Target, a DUF3846 domain-containing protein from Eubacteriales: MKTIKITADNLLSVIDINLNDYREVQKALDCDFFESVKTEKMFRYFGEPMMIFVDESGLIKGLPVNAVGSVLYGTPEHGYPICGDIIFAVPVREYTEAPDDVEKMKAKMLKDFDFLMEVQE

Starting design, an 89-residue minibinder: DVEELIEEAYEDLAKLLSKILEYRDKDDKTDEDVEELKSMMKEFSKKMAEFEKEFKEKSKDLDPEIAEYIRNIYNYAMYVLALFYFEIQ

Here is the predicted structure of the unmutated complex.
């Protein structure tokens, strides 16, 4: 399944990953443990349920702030920045799914964050 | 040589932040003001991409913790700029 990864240095890529295999997510984020986060701000931005997978210890490890992730998460309202690379995923009951329209998501984020983001590949 | 690179990046950031502060204090904000800021932010982002490439090469002799600290300052600056960019859209 395909989704979007954004690195902390603002490189956007479309990746092929099994979002229900935690080992693939760990490898893609280069982490020991990851967490899922979602907020009302993300739902309003995408117009659909959306979450971010991110290194659960990224802040404590001192990983660099993910600017796009922190803006979309709503860090000023929630107190902590999103740190490290991020992967988008859709929560569906007991499963994790890929976004229905990855190209639409990509186009929206590239437009809204055009001053800092580049496409990898 | 690396000290000059850091100083140039700082000067570029300071100029942009000064322009942002002028915009925030301005009573009569125009669409032209917004487009100028967006253009300056895009130029700054390109310079930061170049800075990162050059800094990675020129910082090999620095203490790794100091090099990481410097990179994290500019990474955090990019986050603050992203918040402002969203505000002016």
């Amino acid at each position: 399944m395909k989704t979007i990864k954004i690195t902390a240095d603002n490189l956007l890529s479309v990746i092929d990953i099994n979002l229900n295999d935690y080992r693939e997510v760990q490898k893609a984020l280069d982490c020991d443990f990851f967490e899922s986060v979602k907020t009302e701000k993300m739902f309003r931005y995408f117009g659909e349920p959306m979450m971010i997978f991110v290194d659960e210890s990224g802040l404590i490890k001192g990983l660099p702030v993910n600017a796009v992730g922190s803006v979309l998460y709503g860090t000023p309202e929630h107190g902590y920045p999103i740190c490290g690379d991020i992967i988008f995923a859709v929560p569906v009951r007991e499963y994790t799914e890929a976004p229905d329209d990855v190209e639409k998501m990509k186009a929206k984020m590239l437009k809204d964050f055009d001053f800092l983001m580049e496409v990898q590949e | 040589d690396v000290e000059e690179l850091i100083e140039e990046a700082y000067e570029d950031l300071a100029k942009l932040l000064s322009k942002i502060l002028e915009y925030r204090d301005k009573d009569d904000k125009t669409d032209e003001d917004v487009e100028e800021l967006k253009s300056m932010m895009k130029e700054f982002s390109k310079k930061m991409a170049e800075f990162e490439k050059e800094f990675k090469e020129k910082s090999k002799d620095l203490d790794p913790e100091i090099a990481e600290y410097i990179r994290n300052i500019y990474n955090y600056a990019m986050y603050v700029l992203a918040l402002f960019y969203f505000e002016i859209q």

The binder's second and third helices face a site with a hydrophobic middle, formed by target V65, A67, V71, F113 and F115. The target loop from K61 to V65 lies to one side, and the acidic D9, D112, D114 and E118 border the site. All structures and effects on binding described here are computed, and experiments would be needed to confirm them.

## Candidate 1: E68→K

Binder E68, in helix 3, only grazes target G62. With lysine there, the design ranks about the same. The lysine hydrogen-bonds to the target K61 backbone and rests against G62, while binder N72 gains a bond to the G62 backbone. These additions bring no clear benefit, and the baseline stays.

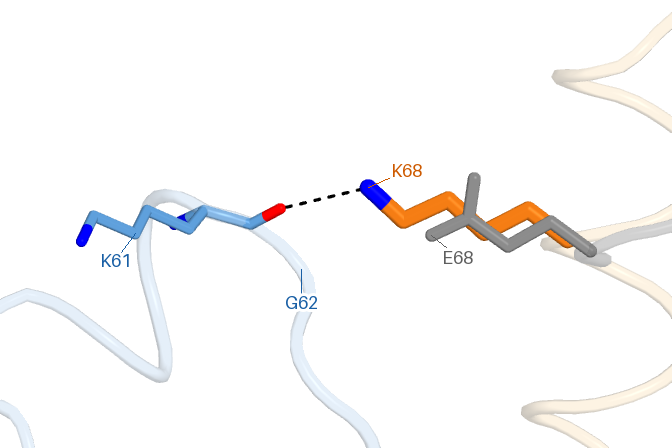
E68→K beside target K61 and G62, with the old side chain gray, the new one orange and target residues blue. Here and below, any dashes link polar atoms that lie close in one sampled model; the discussion ignores those that don't recur across predictions.

## Candidate 2: E52→L

In helix 2, E52 places a negative charge near the target's acidic D9. Leucine leaves predicted binding essentially unchanged and is not kept. The like-charge pairing disappears and binder R71 forms a salt bridge with D9, but binder N75 loses its hold on target V65, so gains and losses may cancel.

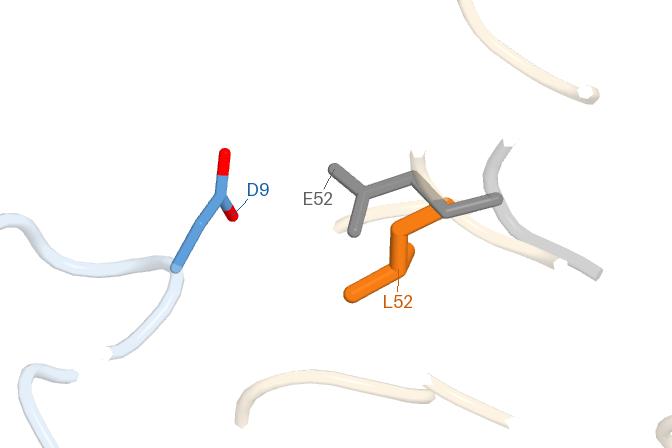
E52→L near target D9.

## Candidate 3: A49→K + E68→K

A49, in helix 2, has no steady target contact, and E68 lies just within reach of target G62. The pair ranks higher and becomes the baseline. K49 forms a salt bridge with target E118 and a hydrogen bond to the L116 backbone, while K68 repeats its earlier contacts. Since E68→K alone was neutral, K49 probably supplies the gain, though it may need its partner.

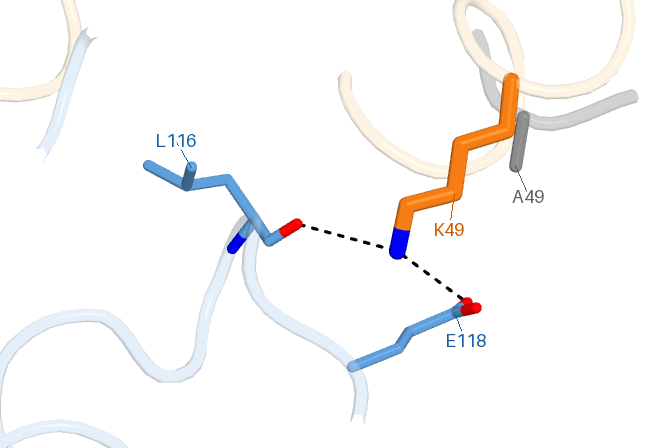
A49→K with target L116 and E118.

## Candidate 4: M78→S

M78, in helix 3, leans on target F115. The modelled interaction gets weaker with serine, which makes only glancing contact with target A67 and L116. A short polar group is probably a poor substitute for methionine beside this hydrophobic surface.

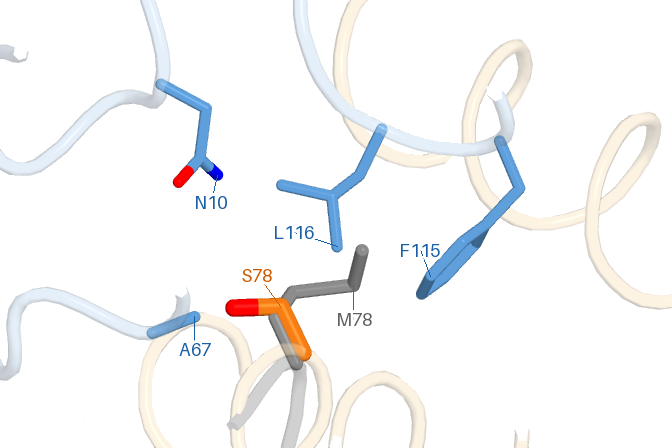
M78→S among target N10, A67, F115 and L116.

## Candidate 5: Y85→H

Y85, late in helix 3, hydrogen-bonds to target D114 and lies against both D114 and F115. Histidine is predicted to weaken binding. It still meets F115 but bonds to the target D112 backbone instead, and binder K42 loses its salt bridge with D114. The longer tyrosine appears better placed to engage that aspartate.

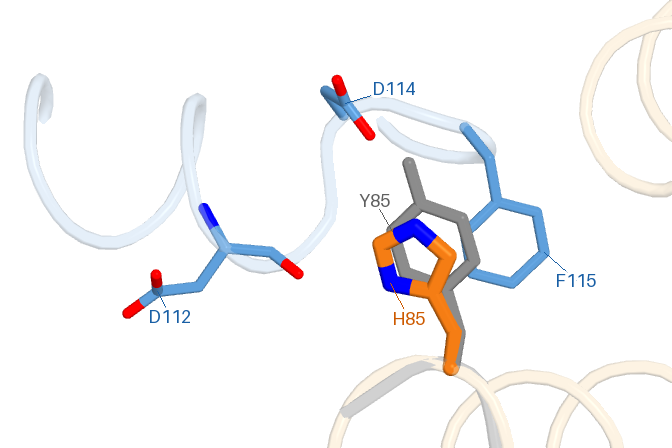
Y85→H with target D112, D114 and F115.

## Candidate 6: Y79→E

The ring of Y79, in helix 3, sits among target V65, A67, S70, V71 and T75. This candidate ranks far lower, and its placement on the target is too uncertain to assign contacts. Removing a broad ring and putting a charge into a largely nonpolar patch is the likely cause.

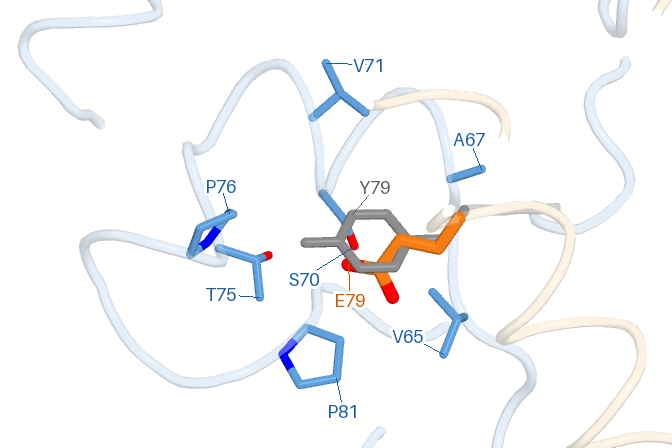
Y79→E at the target patch around V65, A67, S70, V71 and T75.

## Candidate 7: M41→L + F86→W

M41, in helix 2, contacts target F115, while F86, in helix 3, touches target Y45, V71, D112 and F113. Together the swaps rank lower. Leucine scarcely reaches F115, binder L81 also loses that contact, and tryptophan keeps all of phenylalanine's partners except D112. Looser packing around F115 may be responsible, but the two effects cannot be separated.

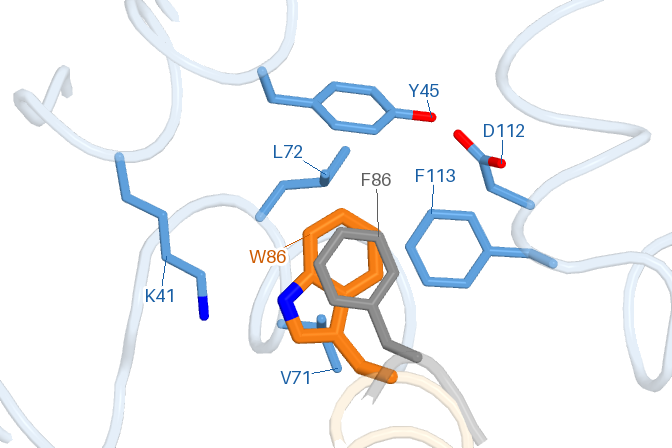
F86→W near target Y45, V71, D112 and F113.

## Candidate 8: N75→A

In the baseline, N75 of helix 3 rests on target P64 and hydrogen-bonds to the target A8 backbone. Alanine is predicted to strengthen binding and is carried forward. It keeps the P64 contact without the bond. A small, helix-favoring side chain may fit against the proline better, with no polar amide to bury.

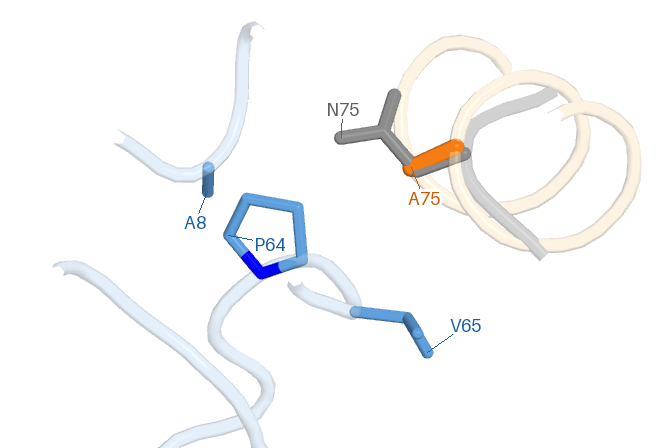
N75→A with target A8, P64 and V65.

## Candidate 9: S45→G

Binder S45, in helix 2, touches target F115 and hydrogen-bonds to its backbone. The modelled interaction gets stronger with glycine, giving a new baseline. G45 only brushes F115, so the contacts do not explain the gain. Removing the side chain might leave the target's ring more room.

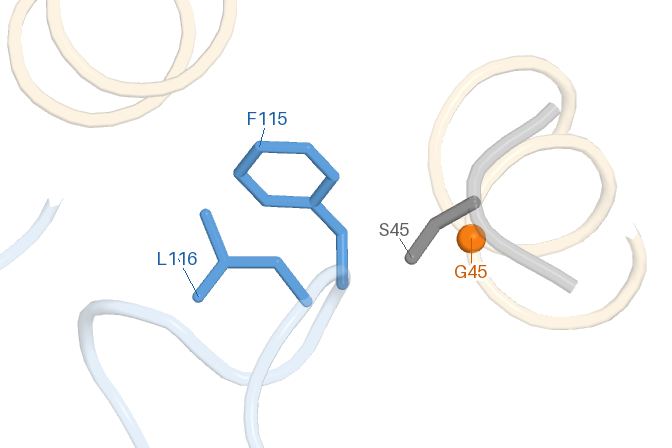
S45→G beside target F115 and L116.

## Candidate 10: K53→R

K53, in helix 2, makes no lasting contact with the target. Arginine ranks level with the baseline and is not adopted. It does form a salt bridge with target E118, but a second positive partner may add little when binder K49 is already nearby.

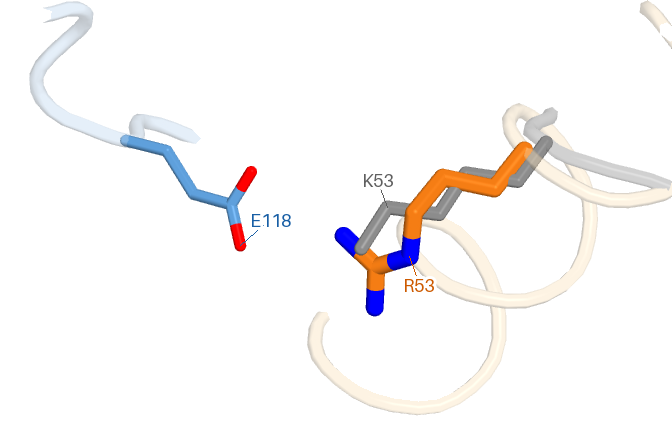
K53→R with target E118.

## Candidate 11: E52→Q

Binder E52 still lies close to the like-charged target D9. With glutamine, the modelled interaction holds steady, and the baseline stays. Q52 makes only slight contact with D9. Binder K49 gains backbone bonds to target D114 and M117, while two packing contacts elsewhere disappear. With two uncharged replacements both neutral, the repulsion seems to cost little.

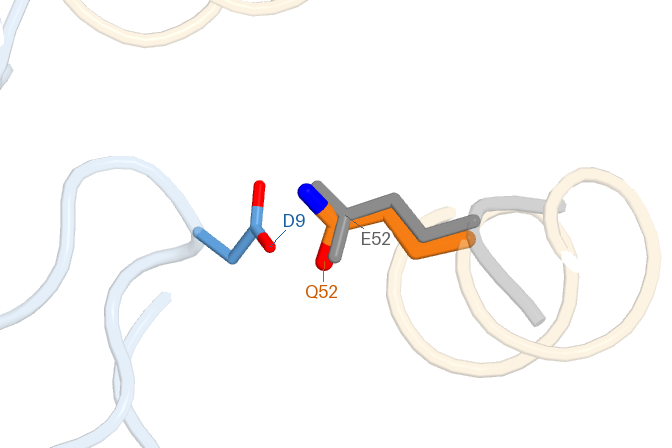
E52→Q near target D9.

## Candidate 12: A82→G + Y85→K

A82, in helix 3, sits against target F115, and Y85 engages both F115 and D114. The combination is predicted to weaken binding sharply. Lysine forms a salt bridge with D114, bonds to the target D112 backbone and still meets F115, but glycine hardly reaches the target. Binder K42 loses F115, and Q89 loses its bond to D112. The salt bridge apparently cannot make up for the missing ring and methyl group, although neither swap is tested alone.

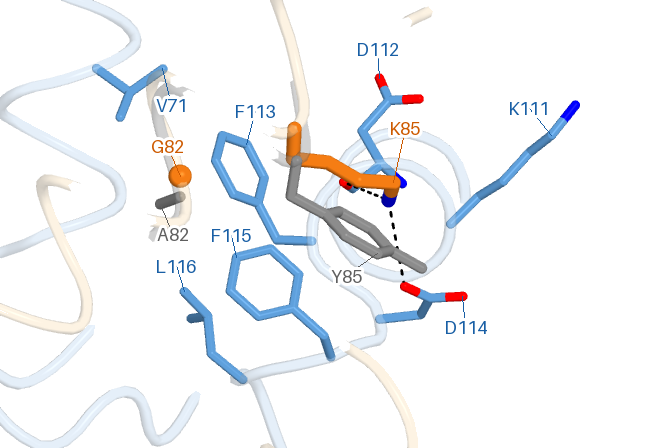
A82→G + Y85→K near target V71 and the stretch from K111 to L116.

## Candidate 13: L83→Q

L83, in helix 3, contacts target V71 and P76. The glutamine candidate ranks higher and takes over as the baseline. Q83 retains only V71, and binder M78 loses contact with target L116, so the contacts offer no clear explanation. The position may be exposed enough to suit a polar tip.

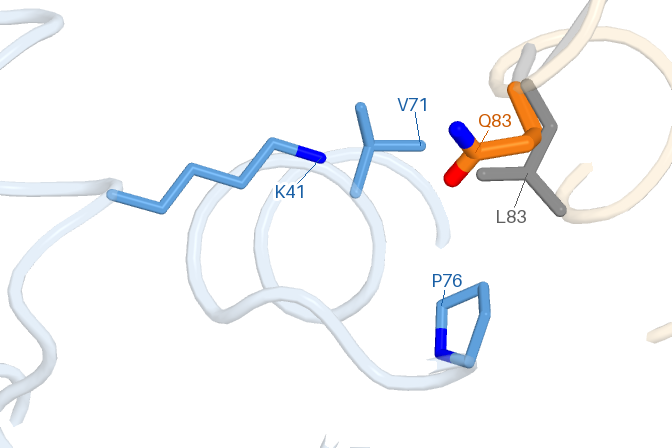
L83→Q with target K41, V71 and P76.

## Candidate 14: Y85→F + F86→I

Y85 now lies along target D112, D114 and F115, hydrogen-bonding to D114, while F86 meets target Y45, V71, L72 and F113. Changing both makes the modelled interaction weaker. F85 loses D114, I86 reaches only D112 and F113, and binder Q83 loses V71. Either the absent hydroxyl or the poorer filling of the hydrophobic pocket could account for this.

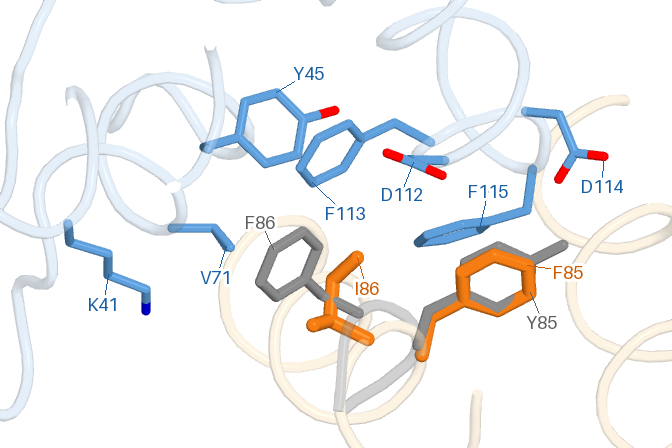
Y85→F + F86→I near target Y45, V71 and D112 through F115.

## Candidate 15: Y85→M

Here Y85, with its contacts to target D112, D114 and F115, is changed alone. The design ranks far lower. Methionine retains only F115, while binder L81 loses F115 and A82 loses target F113. As the histidine result also suggests, the position seems to need a ring long enough to bring a hydrogen-bonding group to D114.

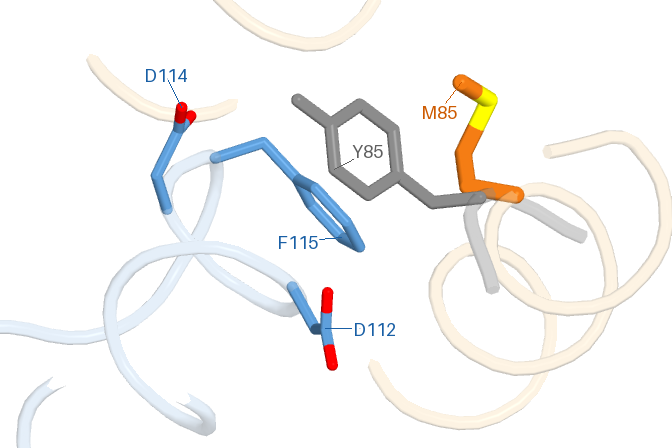
Y85→M with target D112, D114 and F115.

## Candidate 16: M41→Q + Y79→F

Binder M41 touches target F115, and Y79 covers the target patch around V65 and V71. These swaps are predicted to weaken binding. Both new residues keep the same partners, and the only contact lost is between binder Q83 and target V71. A more polar neighbor for F115 or the missing tyrosine hydroxyl might matter, but the contacts do not settle it.

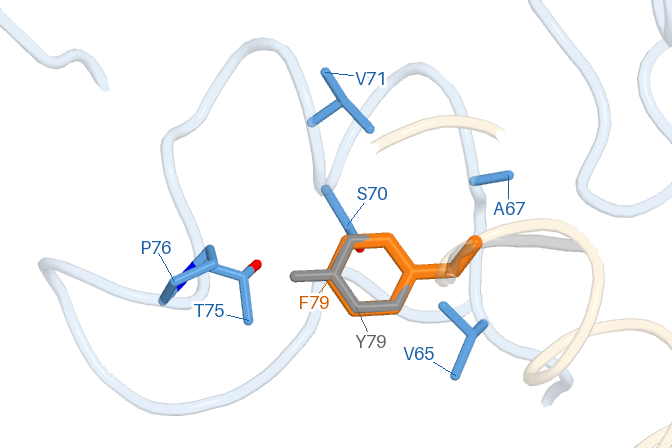
Y79→F among target V65, A67, S70, V71, T75 and P76.

## Candidate 17: M78→S

In the current baseline, M78 only skims target A67 and F115. Serine again ranks lower, making faint contact with those two and target N10. With so little direct contact at stake, methionine may instead help by supporting the helix or its neighbors' packing.

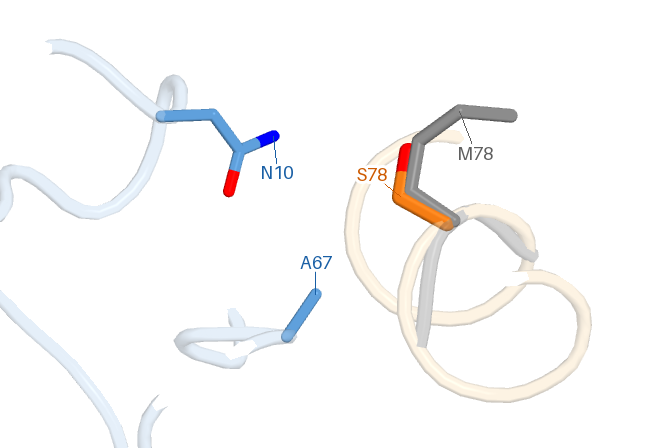
M78→S near target N10 and A67.

## Candidate 18: A75→I

Binder A75 nestles against target P64 and V65. With isoleucine, the modelled interaction gets much weaker. Only the P64 contact remains, and binder K68 and N72 lose their backbone bonds to target K61 and G62. The branched side chain probably pushes the helix away from this loop, consistent with alanine outranking asparagine.

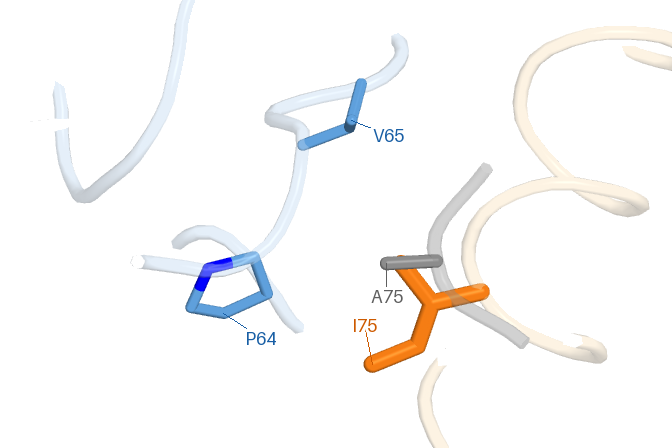
A75→I against target P64 and V65.

## Final design

The best design is candidate 13, carrying S45→G + A49→K + E68→K + N75→A + L83→Q. It ranks far higher than the start, and its interface is predicted with confidence.

Final sequence: DVEELIEEAYEDLAKLLSKILEYRDKDDKTDEDVEELKSMMKEFGKKMKEFEKEFKEKSKDLDPEIAKYIRNIYAYAMYVLAQFYFEIQ

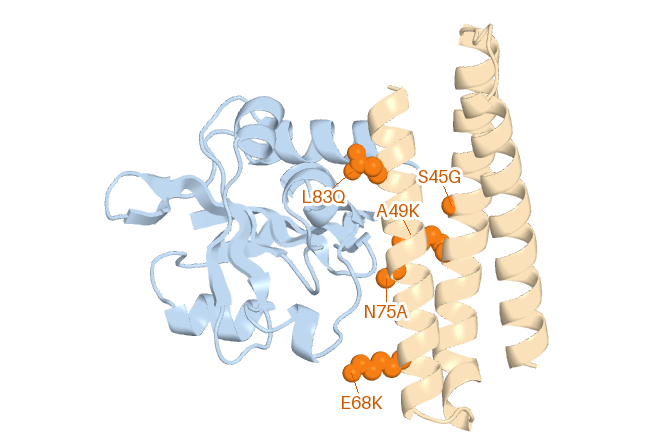
The final complex, with the target pale blue, the binder pale orange and side chains that differ from the start as orange spheres.

## What the predictions favor

The predictions favor an interface carried by three aromatic residues on binder helix 3. Y79 covers the target patch around V65 and V71, Y85 lies against target F115 while bonding to D114, and F86 fills the space by target Y45, V71, L72 and F113. Binder M41, L81 and A82 surround target F115, and methionine is preferred to serine at binder position 78. Evidence for M41, A82 and F86 comes only from contacts and paired swaps.

Small residues suit binder positions 45 and 75, and glutamine suits 83. Around the edge, the favored design has binder K49 near target E118, K42 paired with target D114, and K68 and N72 bonding to the backbone of target K61 and G62. Removing the charge at binder 52 or using arginine at 53 makes little difference. The changes to avoid are an acid at binder 79, bulk at 75 and loss of the tyrosine at 85.